Student: A tryptophan stands out in the largely hydrophobic site on this target, an HTH iclR-type domain-containing protein from Denitratisoma.

The target sequence is: MDKPSKPEMSCSADTPNPQRPLAAPLADEALLVSTLASRFLTGYLRKAYQNFDGDLIMGLVFGEVCLRNIDRVMRPLAAQQDKAPEQWQAFLEKLSREKITPCNALSISEATGIPRETVRRKVKKLEQMGWLIREDLDKLVVTHKPIELLHDFSLEVVQDLLESSREVQGVLDTIGRRR

The starting minibinder is: MEKKKEKLFKLLVKAVQKFMNSLSSSSSGGSSISKFLKKILIFAFFFFFLFIRKSDDEEKLNKDQKVLEEVLS

Backbone model:
């Protein structure tokens, strides 16, 4: 039984041109993306360290309370799907009236992995600073005081995140063009 | 001032949508860095949202507008 040998004619074409499908290797680009992300994260942590008097655990606790408080506001924004509402004014009025959602300290401990006793101490400190209040005994709400005090920090975070995102996207676009 | 705040809220809505769409395009969803960056984004826009609602400081509102326009460019 003859098994045909594979003549390569030709192809040549020669081109061992693969139809290849496979994506380009990512080793150097993955390192670059990781470096850009690490640079952003390190800068963010430095700024948070400065804005929370060196108490990054308190910063994590406060940040998680903020994330939980904003949940009801963020749901309409995420659901909008890039479609402009026909009635922008009514939509904006609804959004501006959304209330901050109170949260409890146990959910903060579970979300961050920080022990409950430590979370309670940081919450007490944040309450003493006037940055948090309690509603209904155990529900935490961010006050207006940190909104004013952390405004510049928030601007810097967005600007740094935007720059890092542009740099990462540029690397990812290069990967897509190479194959 | 009220017209400026209305413009800022429109810019904020668009900026949040742009970033949320960008982060959700990584459909694997399993990246710890992507989840952490999403939290930082939401935290920062939380401060824009609440600041715009109550601020009377036109100079800081102009800074916010510039940042939001840069995000959208």

Tutor: All structures and binding effects here are predicted, not measured. The binder's first helix meets that tryptophan, Trp88. Its phenylalanine-rich second helix supplies most of the interface, and its third lies along target His151 and Leu155.

Student: Can Val16→Tyr, Met20→Gln and Leu50→Met together be regarded as beneficial?

Tutor: Yes, the predicted gain is large, so this becomes the baseline for further substitutions. In helix 1, Tyr16 reaches target Met74 and Leu77, where valine has no steady contact. In helix 2, Met50 keeps target Ile147 and adds Ile100. The added packing plausibly helps, though no substitution is isolated.

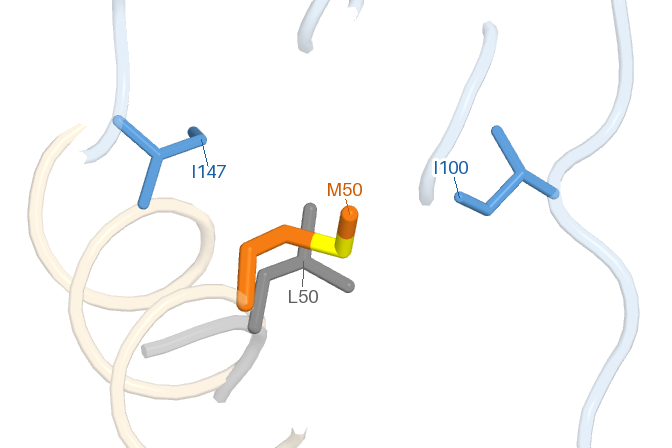
Leu50→Met is shown with the old side chain gray, the new one orange, and target Ile100 and Ile147 blue. Throughout, dashed lines are the polar contacts of just the one model drawn; the description keeps to bonds found in a majority of the models.

Student: True or false: the variant with Tyr16→Ile, Lys63→Glu, Val67→Ala and Glu70→Asp binds less tightly than the baseline.

Tutor: True, far less tightly in the prediction. Ile16 only grazes target Leu77, the shorter helix 3 side chains give up target Val158, Gln159 and Leu162, and the binder shifts.

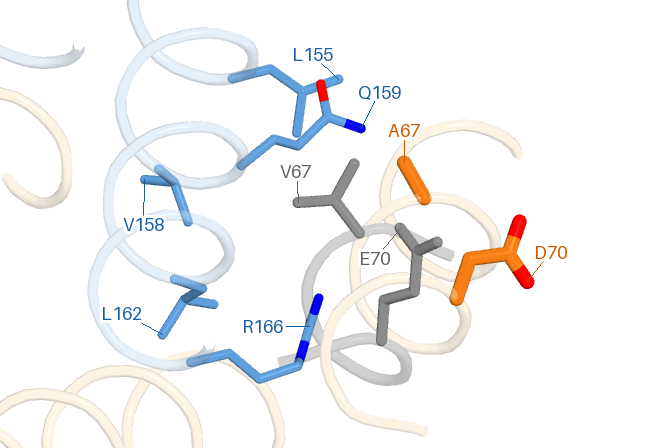
Val67→Ala and Glu70→Asp appear beside target Leu155, Val158, Gln159 and Leu162.

Student: Which binds more tightly, the baseline or the variant with Phe46→Met and Glu70→Trp?

Tutor: The baseline, by a wide predicted margin. Trp70 adds target Gln159, but Met46, in helix 2, loses target Cys66 while keeping Ile70. A flexible chain may fill this space less well than a ring.

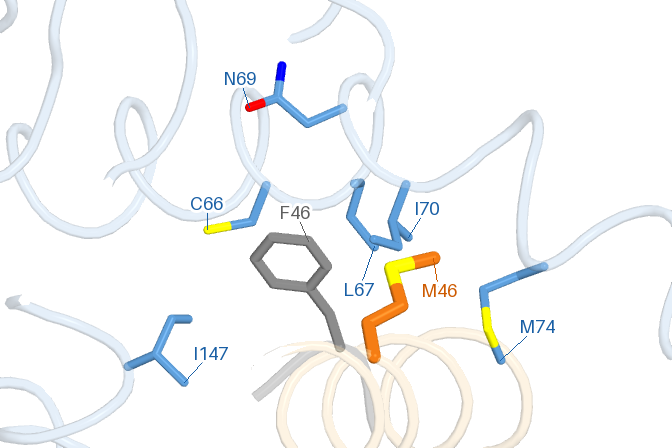
Phe46→Met appears beside target Cys66 and Ile70.

Student: Are Lys10→Met, Tyr16→His, Leu37→Trp and Met50→Lys beneficial?

Tutor: No, they are predicted to be highly detrimental. The binder moves, and Trp37 in helix 2 trades target Ala37 and Phe40 for Leu161 and Ser165. His16 loses target Leu77. Lys50 loses target Ile100 and brings a charge near Ile147, probably an unfavorable pairing.

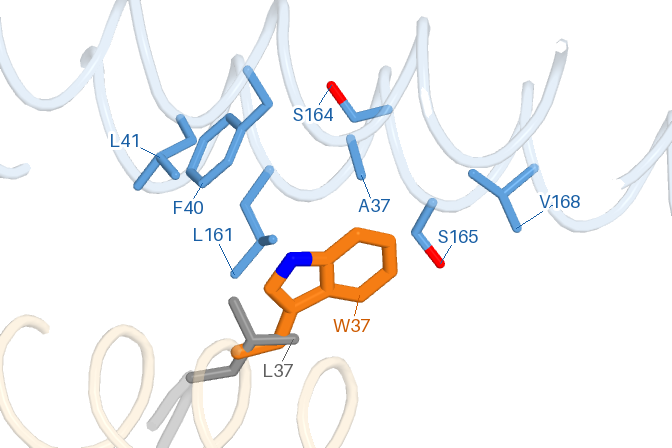
Leu37→Trp appears with target Ala37, Phe40, Leu161 and Ser165.

Student: True or false: Ala44→Gln, Phe46→Leu and Phe49→Ile weaken binding.

Tutor: True, the computed loss is large. Gln44 gains a hydrogen bond to target Ser154, but Leu46 leaves target Cys66, and Ile49 trades target Ile70 and Leu95 for Met74, Trp88 and Phe91. Removing two rings may unseat helix 2.

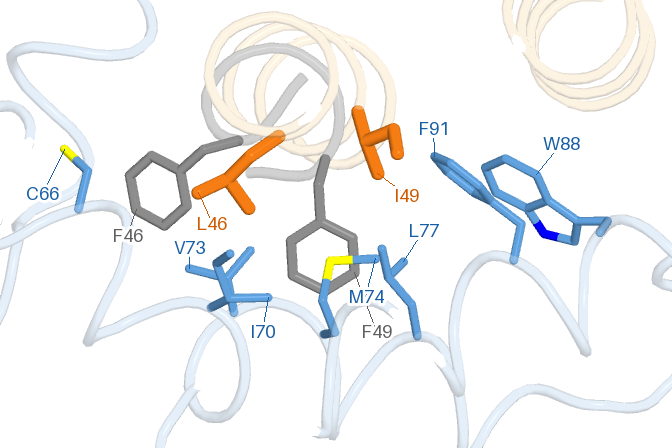
Phe46→Leu and Phe49→Ile appear among target Cys66, Ile70, Met74 and Trp88.

Student: Compare the Gln17→Asn, Met50→Leu and Arg53→Lys variant with the baseline: which binds more tightly?

Tutor: The baseline is predicted to, by far. Asn17 gains a hydrogen bond to target Gln87, Leu50 swaps target Ile100 for Val73, and Lys53, late in helix 2, meets target Leu77. These contacts do not readily explain the loss.

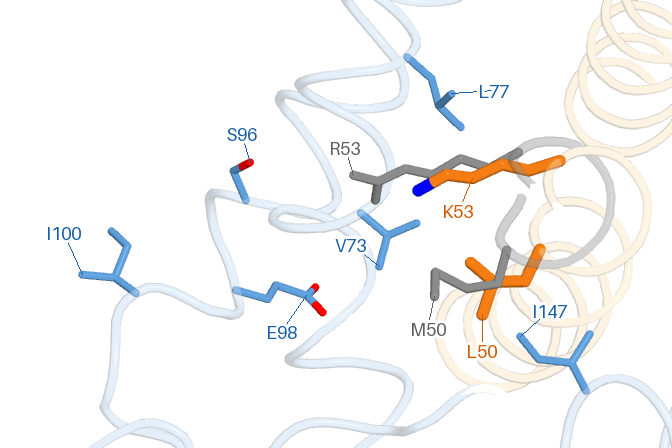
Met50→Leu and Arg53→Lys appear with target Val73, Leu77, Ile100 and Ile147.

Student: Do Phe49→Asn and Met50→Val help engage the target?

Tutor: No, predicted binding is far worse, and the binder cannot be placed reliably. The baseline residues cover target Ile70, Leu95, Ile100 and Ile147, a greasy surface that polar asparagine and short valine probably suit poorly.

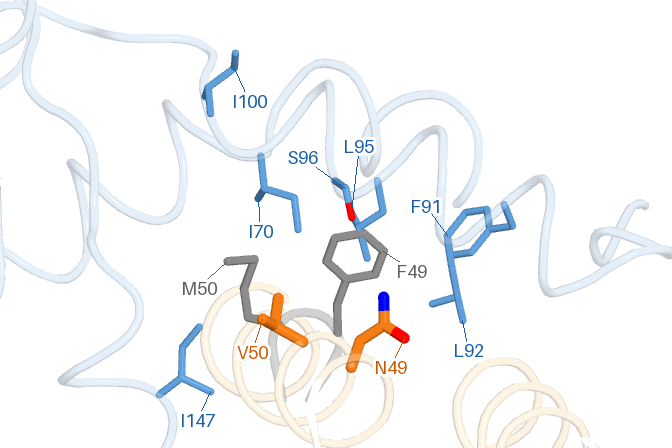
Phe49→Asn and Met50→Val appear with target Ile70, Leu95, Ile100 and Ile147.

Student: True or false: Lys10→Gln, Gln20→Tyr, Leu37→Phe and Phe45→Leu loosen binding.

Tutor: True, greatly, as modelled. Binder positions 10 and 45 lose glancing contacts, Tyr20 finds no steady partner, and Phe37 exchanges target Ala37 for Leu161. Such modest changes leave the cause unclear.

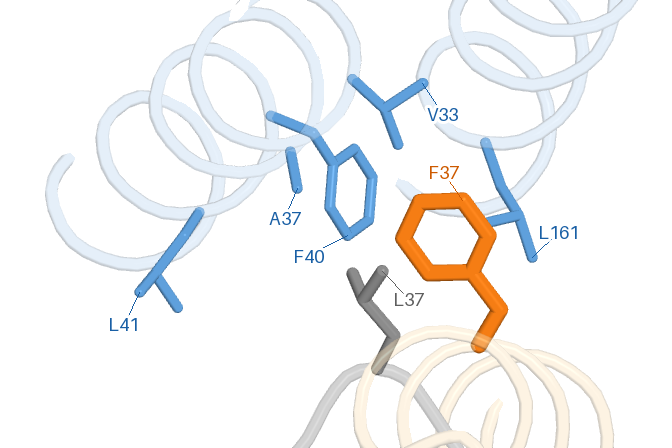
Leu37→Phe appears beside target Ala37, Phe40 and Leu161.

Student: Which binds more tightly, the baseline or the variant with Phe36→Tyr, Leu37→Val, Leu41→Met and Asp64→Gly?

Tutor: The predictions strongly favor the baseline. Although Met41 rests against target Leu161, Tyr36 loses target Leu41 and Val37 loses target Ala37. Gly64 forfeits the hydrogen bond to target His151 and may also destabilize helix 3.

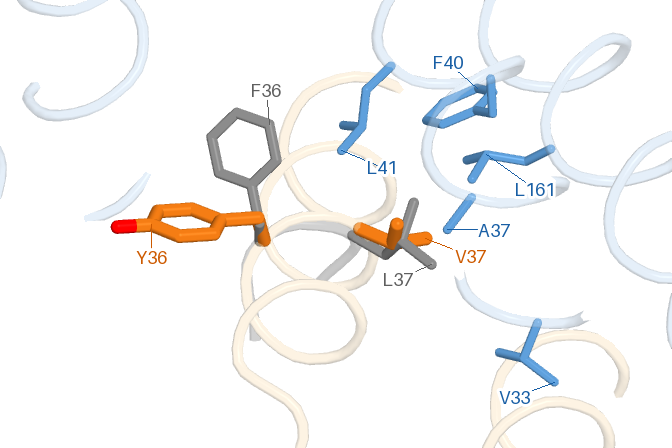
Leu37→Val and Phe36→Tyr appear near target Ala37, Phe40 and Leu41.

Student: Can Ile42→Asp and Lys54→Glu be regarded as beneficial?

Tutor: Yes, predicted binding improves, making this the baseline. In helix 2, position 42 moves from target Leu67 to Met74, while position 54 stays against target His144. Elsewhere, binder Tyr16 gains target Ala78. Neither new acid forms a salt bridge with the target, so the reason is uncertain.

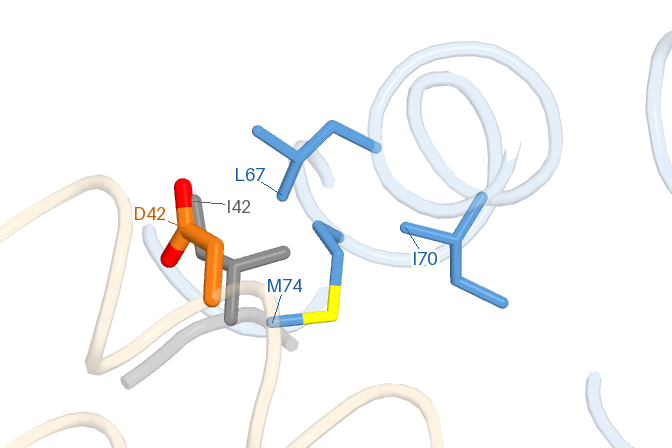
Ile42→Asp appears beside target Leu67, Ile70 and Met74.

Student: True or false: the Tyr16→Ile, Phe19→Val, Phe43→Trp and Asp64→Asn variant binds less tightly.

Tutor: False; predicted binding is roughly equal, and the baseline stays. Binder positions 16 and 19 lose their packing. Trp43, in helix 2, trades target Phe62 and Gly63 for Ser154, while Asn64 keeps the bond to target His151 and adds Leu155. Gains may offset losses.

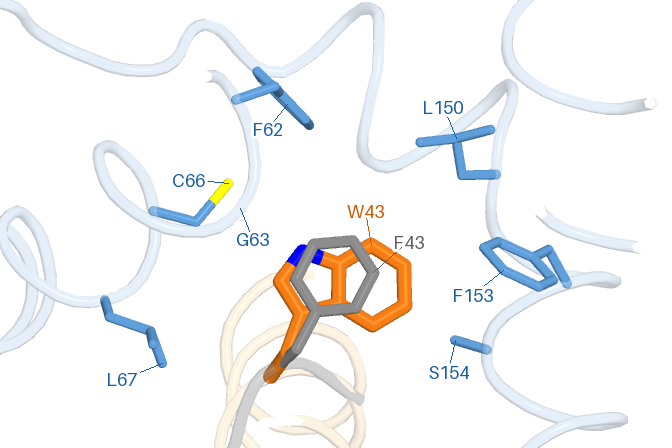
Phe43→Trp appears among target Phe62, Cys66, Phe153 and Ser154.

Student: How does the variant with Phe19→Tyr and Gln20→Glu compare with the baseline?

Tutor: The baseline is expected to bind more tightly. In helix 1, Tyr19 keeps target Leu161 but loses Val158 and Leu162, and Glu20 slips to a light touch on target Ala78. A hydroxyl and a charge may suit these nonpolar patches poorly.

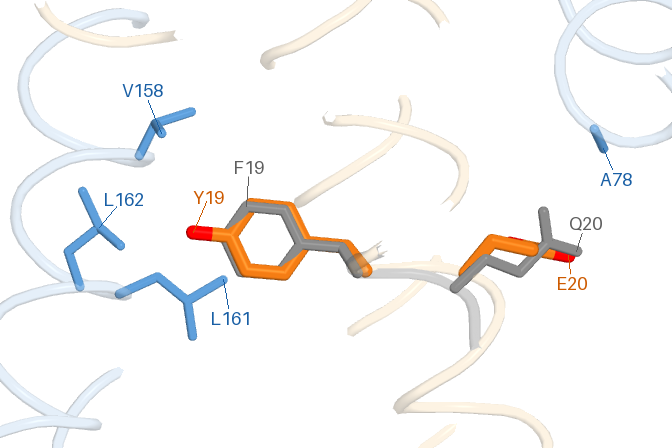
Phe19→Tyr and Gln20→Glu appear with target Ala78, Val158, Leu161 and Leu162.

Student: Are Asp42→Asn, Phe51→Trp, Arg53→Lys and Val67→Ile beneficial?

Tutor: No, the predicted harm is large. Asn42 still meets target Met74 and Trp51 adds target Glu148. However, Lys53 loses arginine's hydrogen bonds to the target backbone at Ser96 and Glu98, and Ile67 loses target Val158.

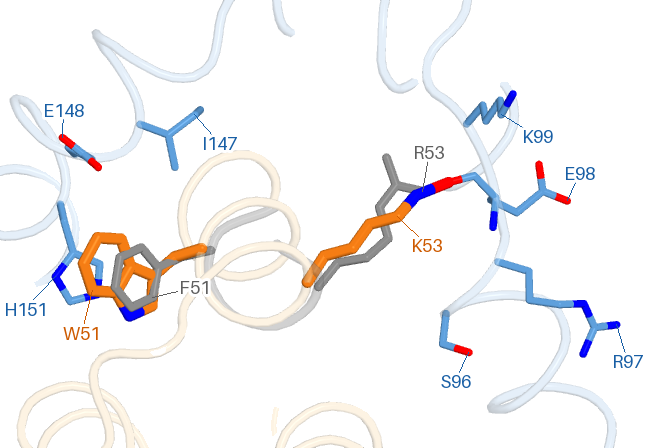
Arg53→Lys and Phe51→Trp appear with target Ser96, Glu98, Glu148 and His151.

Student: True or false: Val13→Ile, Ser26→Lys and Phe36→Tyr weaken binding.

Tutor: False; computed binding is about the same, so the baseline stands. In helix 1, Ile13 swaps target Gln80 for Phe91, and Lys26 newly reaches target Val168, Gln169 and Leu172. Tyr36 retains target Leu41. Extra contacts need not bring a net gain.

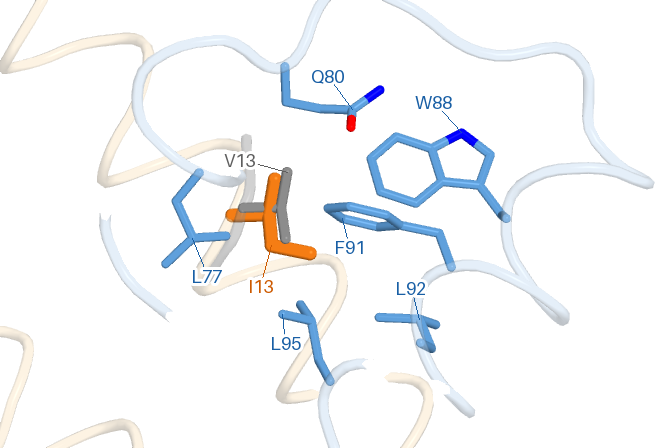
Val13→Ile appears among target Leu77, Gln80, Trp88 and Phe91.

Student: Which binds more tightly, the baseline or the variant with Lys39→Ala and Asp42→Tyr?

Tutor: The baseline, by a large computed margin. Tyr42 still meets target Met74, but Ala39 in helix 2 loses the salt bridge to target Glu64 and most of the packing against Leu67. That is a plausible cause, though tyrosine's bulk may contribute.

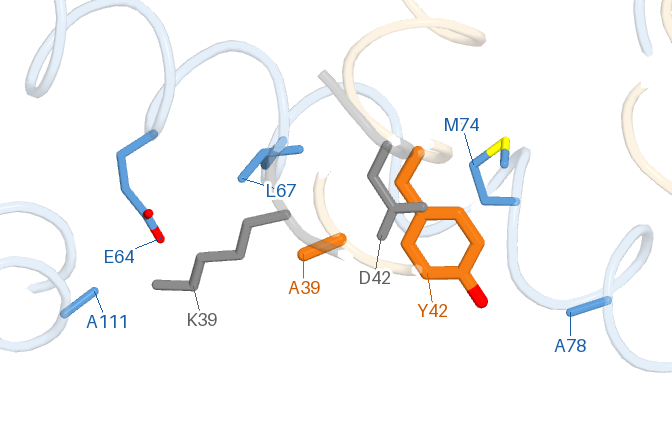
Asp42→Tyr and Lys39→Ala appear beside target Glu64, Leu67 and Met74.

Student: Do Gln20→Ser, Glu54→Pro and Val67→Ala benefit binding?

Tutor: No, predicted binding falls sharply. Pro54 loses target His144 and may distort the end of helix 2. Ser20 only brushes target Ala78, Ala67 retains little contact with target Leu155 and Gln159, and the binder shifts.

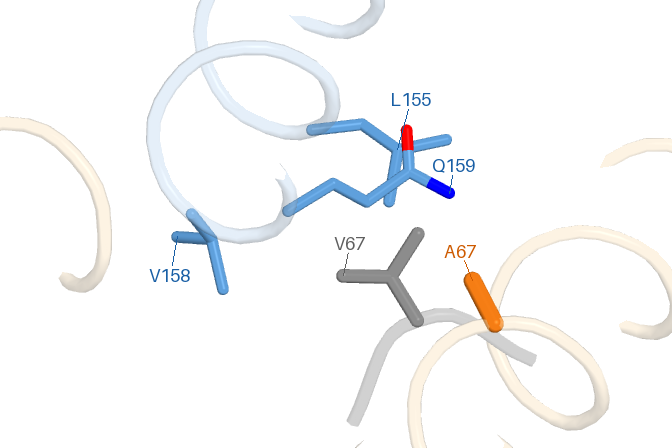
Val67→Ala appears beside target Leu155, Val158 and Gln159.

Student: True or false: the Ala44→Val, Phe48→Leu, Phe51→Trp and Arg53→Lys variant binds less tightly.

Tutor: False; it is predicted to bind more tightly and becomes the baseline. The binder resettles, with Val44 adding target Ser154, Leu48 releasing target Val158, and Trp51 adding target Glu148. Lys53 replaces arginine's backbone hydrogen bonds with a salt bridge to target Glu93. Trp51 and Lys53 also occur together in a much poorer variant, so their value seems to depend on context.

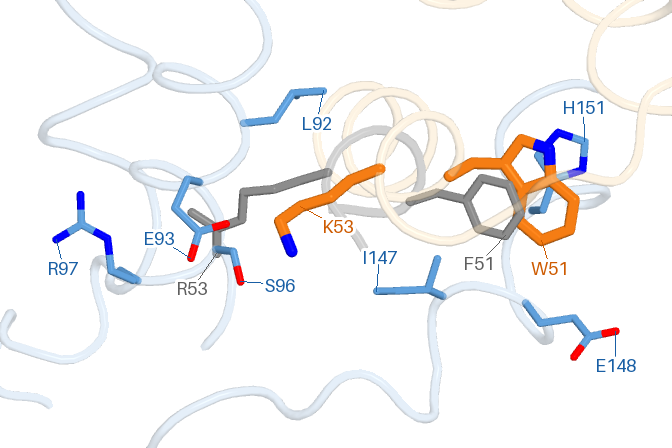
Arg53→Lys and Phe51→Trp appear with target Glu93, Ser96, Glu148 and His151.

Student: Which design is best overall?

Tutor: That last variant, predicted to bind far better than the start, with a confidently modelled interface. It carries Tyr16, Gln20, Asp42, Val44, Leu48, Met50, Trp51, Lys53 and Glu54.

Its sequence is: MEKKKEKLFKLLVKAYQKFQNSLSSSSSGGSSISKFLKKILDFVFFFLFMWIKESDDEEKLNKDQKVLEEVLS

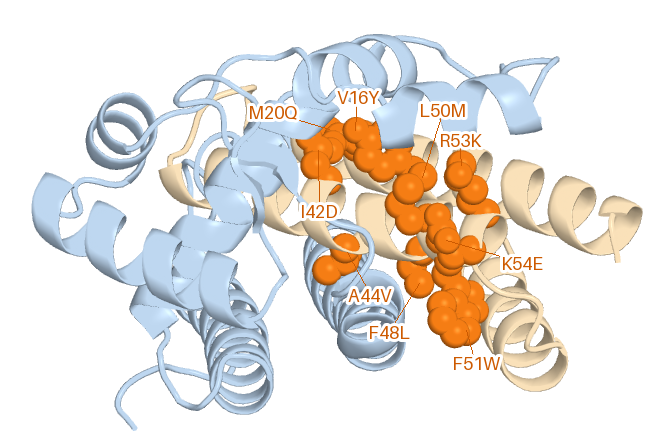
The final complex shows the target pale blue, the binder pale orange, and side chains that differ from the start as orange spheres.

Student: What does this target want from a binder?

Tutor: The predictions favor a hydrophobic second helix, with aromatic rings at binder positions 43 and 47 against target Phe62 and Cys66, phenylalanines at 46 and 49 around target Leu95, and Met50 and an aromatic residue at 51 by target Ile147. On the flanks, binder Phe19 and Val67 cover the target helix bearing Leu155 and Leu162. Binder Tyr16 covers target Met74 and Leu77, though it appears replaceable in one combination.

They also favor polar partners around that core: binder Lys39 with target Glu64, Lys53 with target Glu93, and a hydrogen-bonding residue at 64 with target His151. They disfavor variants that remove the rings at binder positions 46 or 49, shrink Lys39 or Val67, or replace Leu37 or Met50. Because the substitutions come in groups, each single-position preference remains an inference.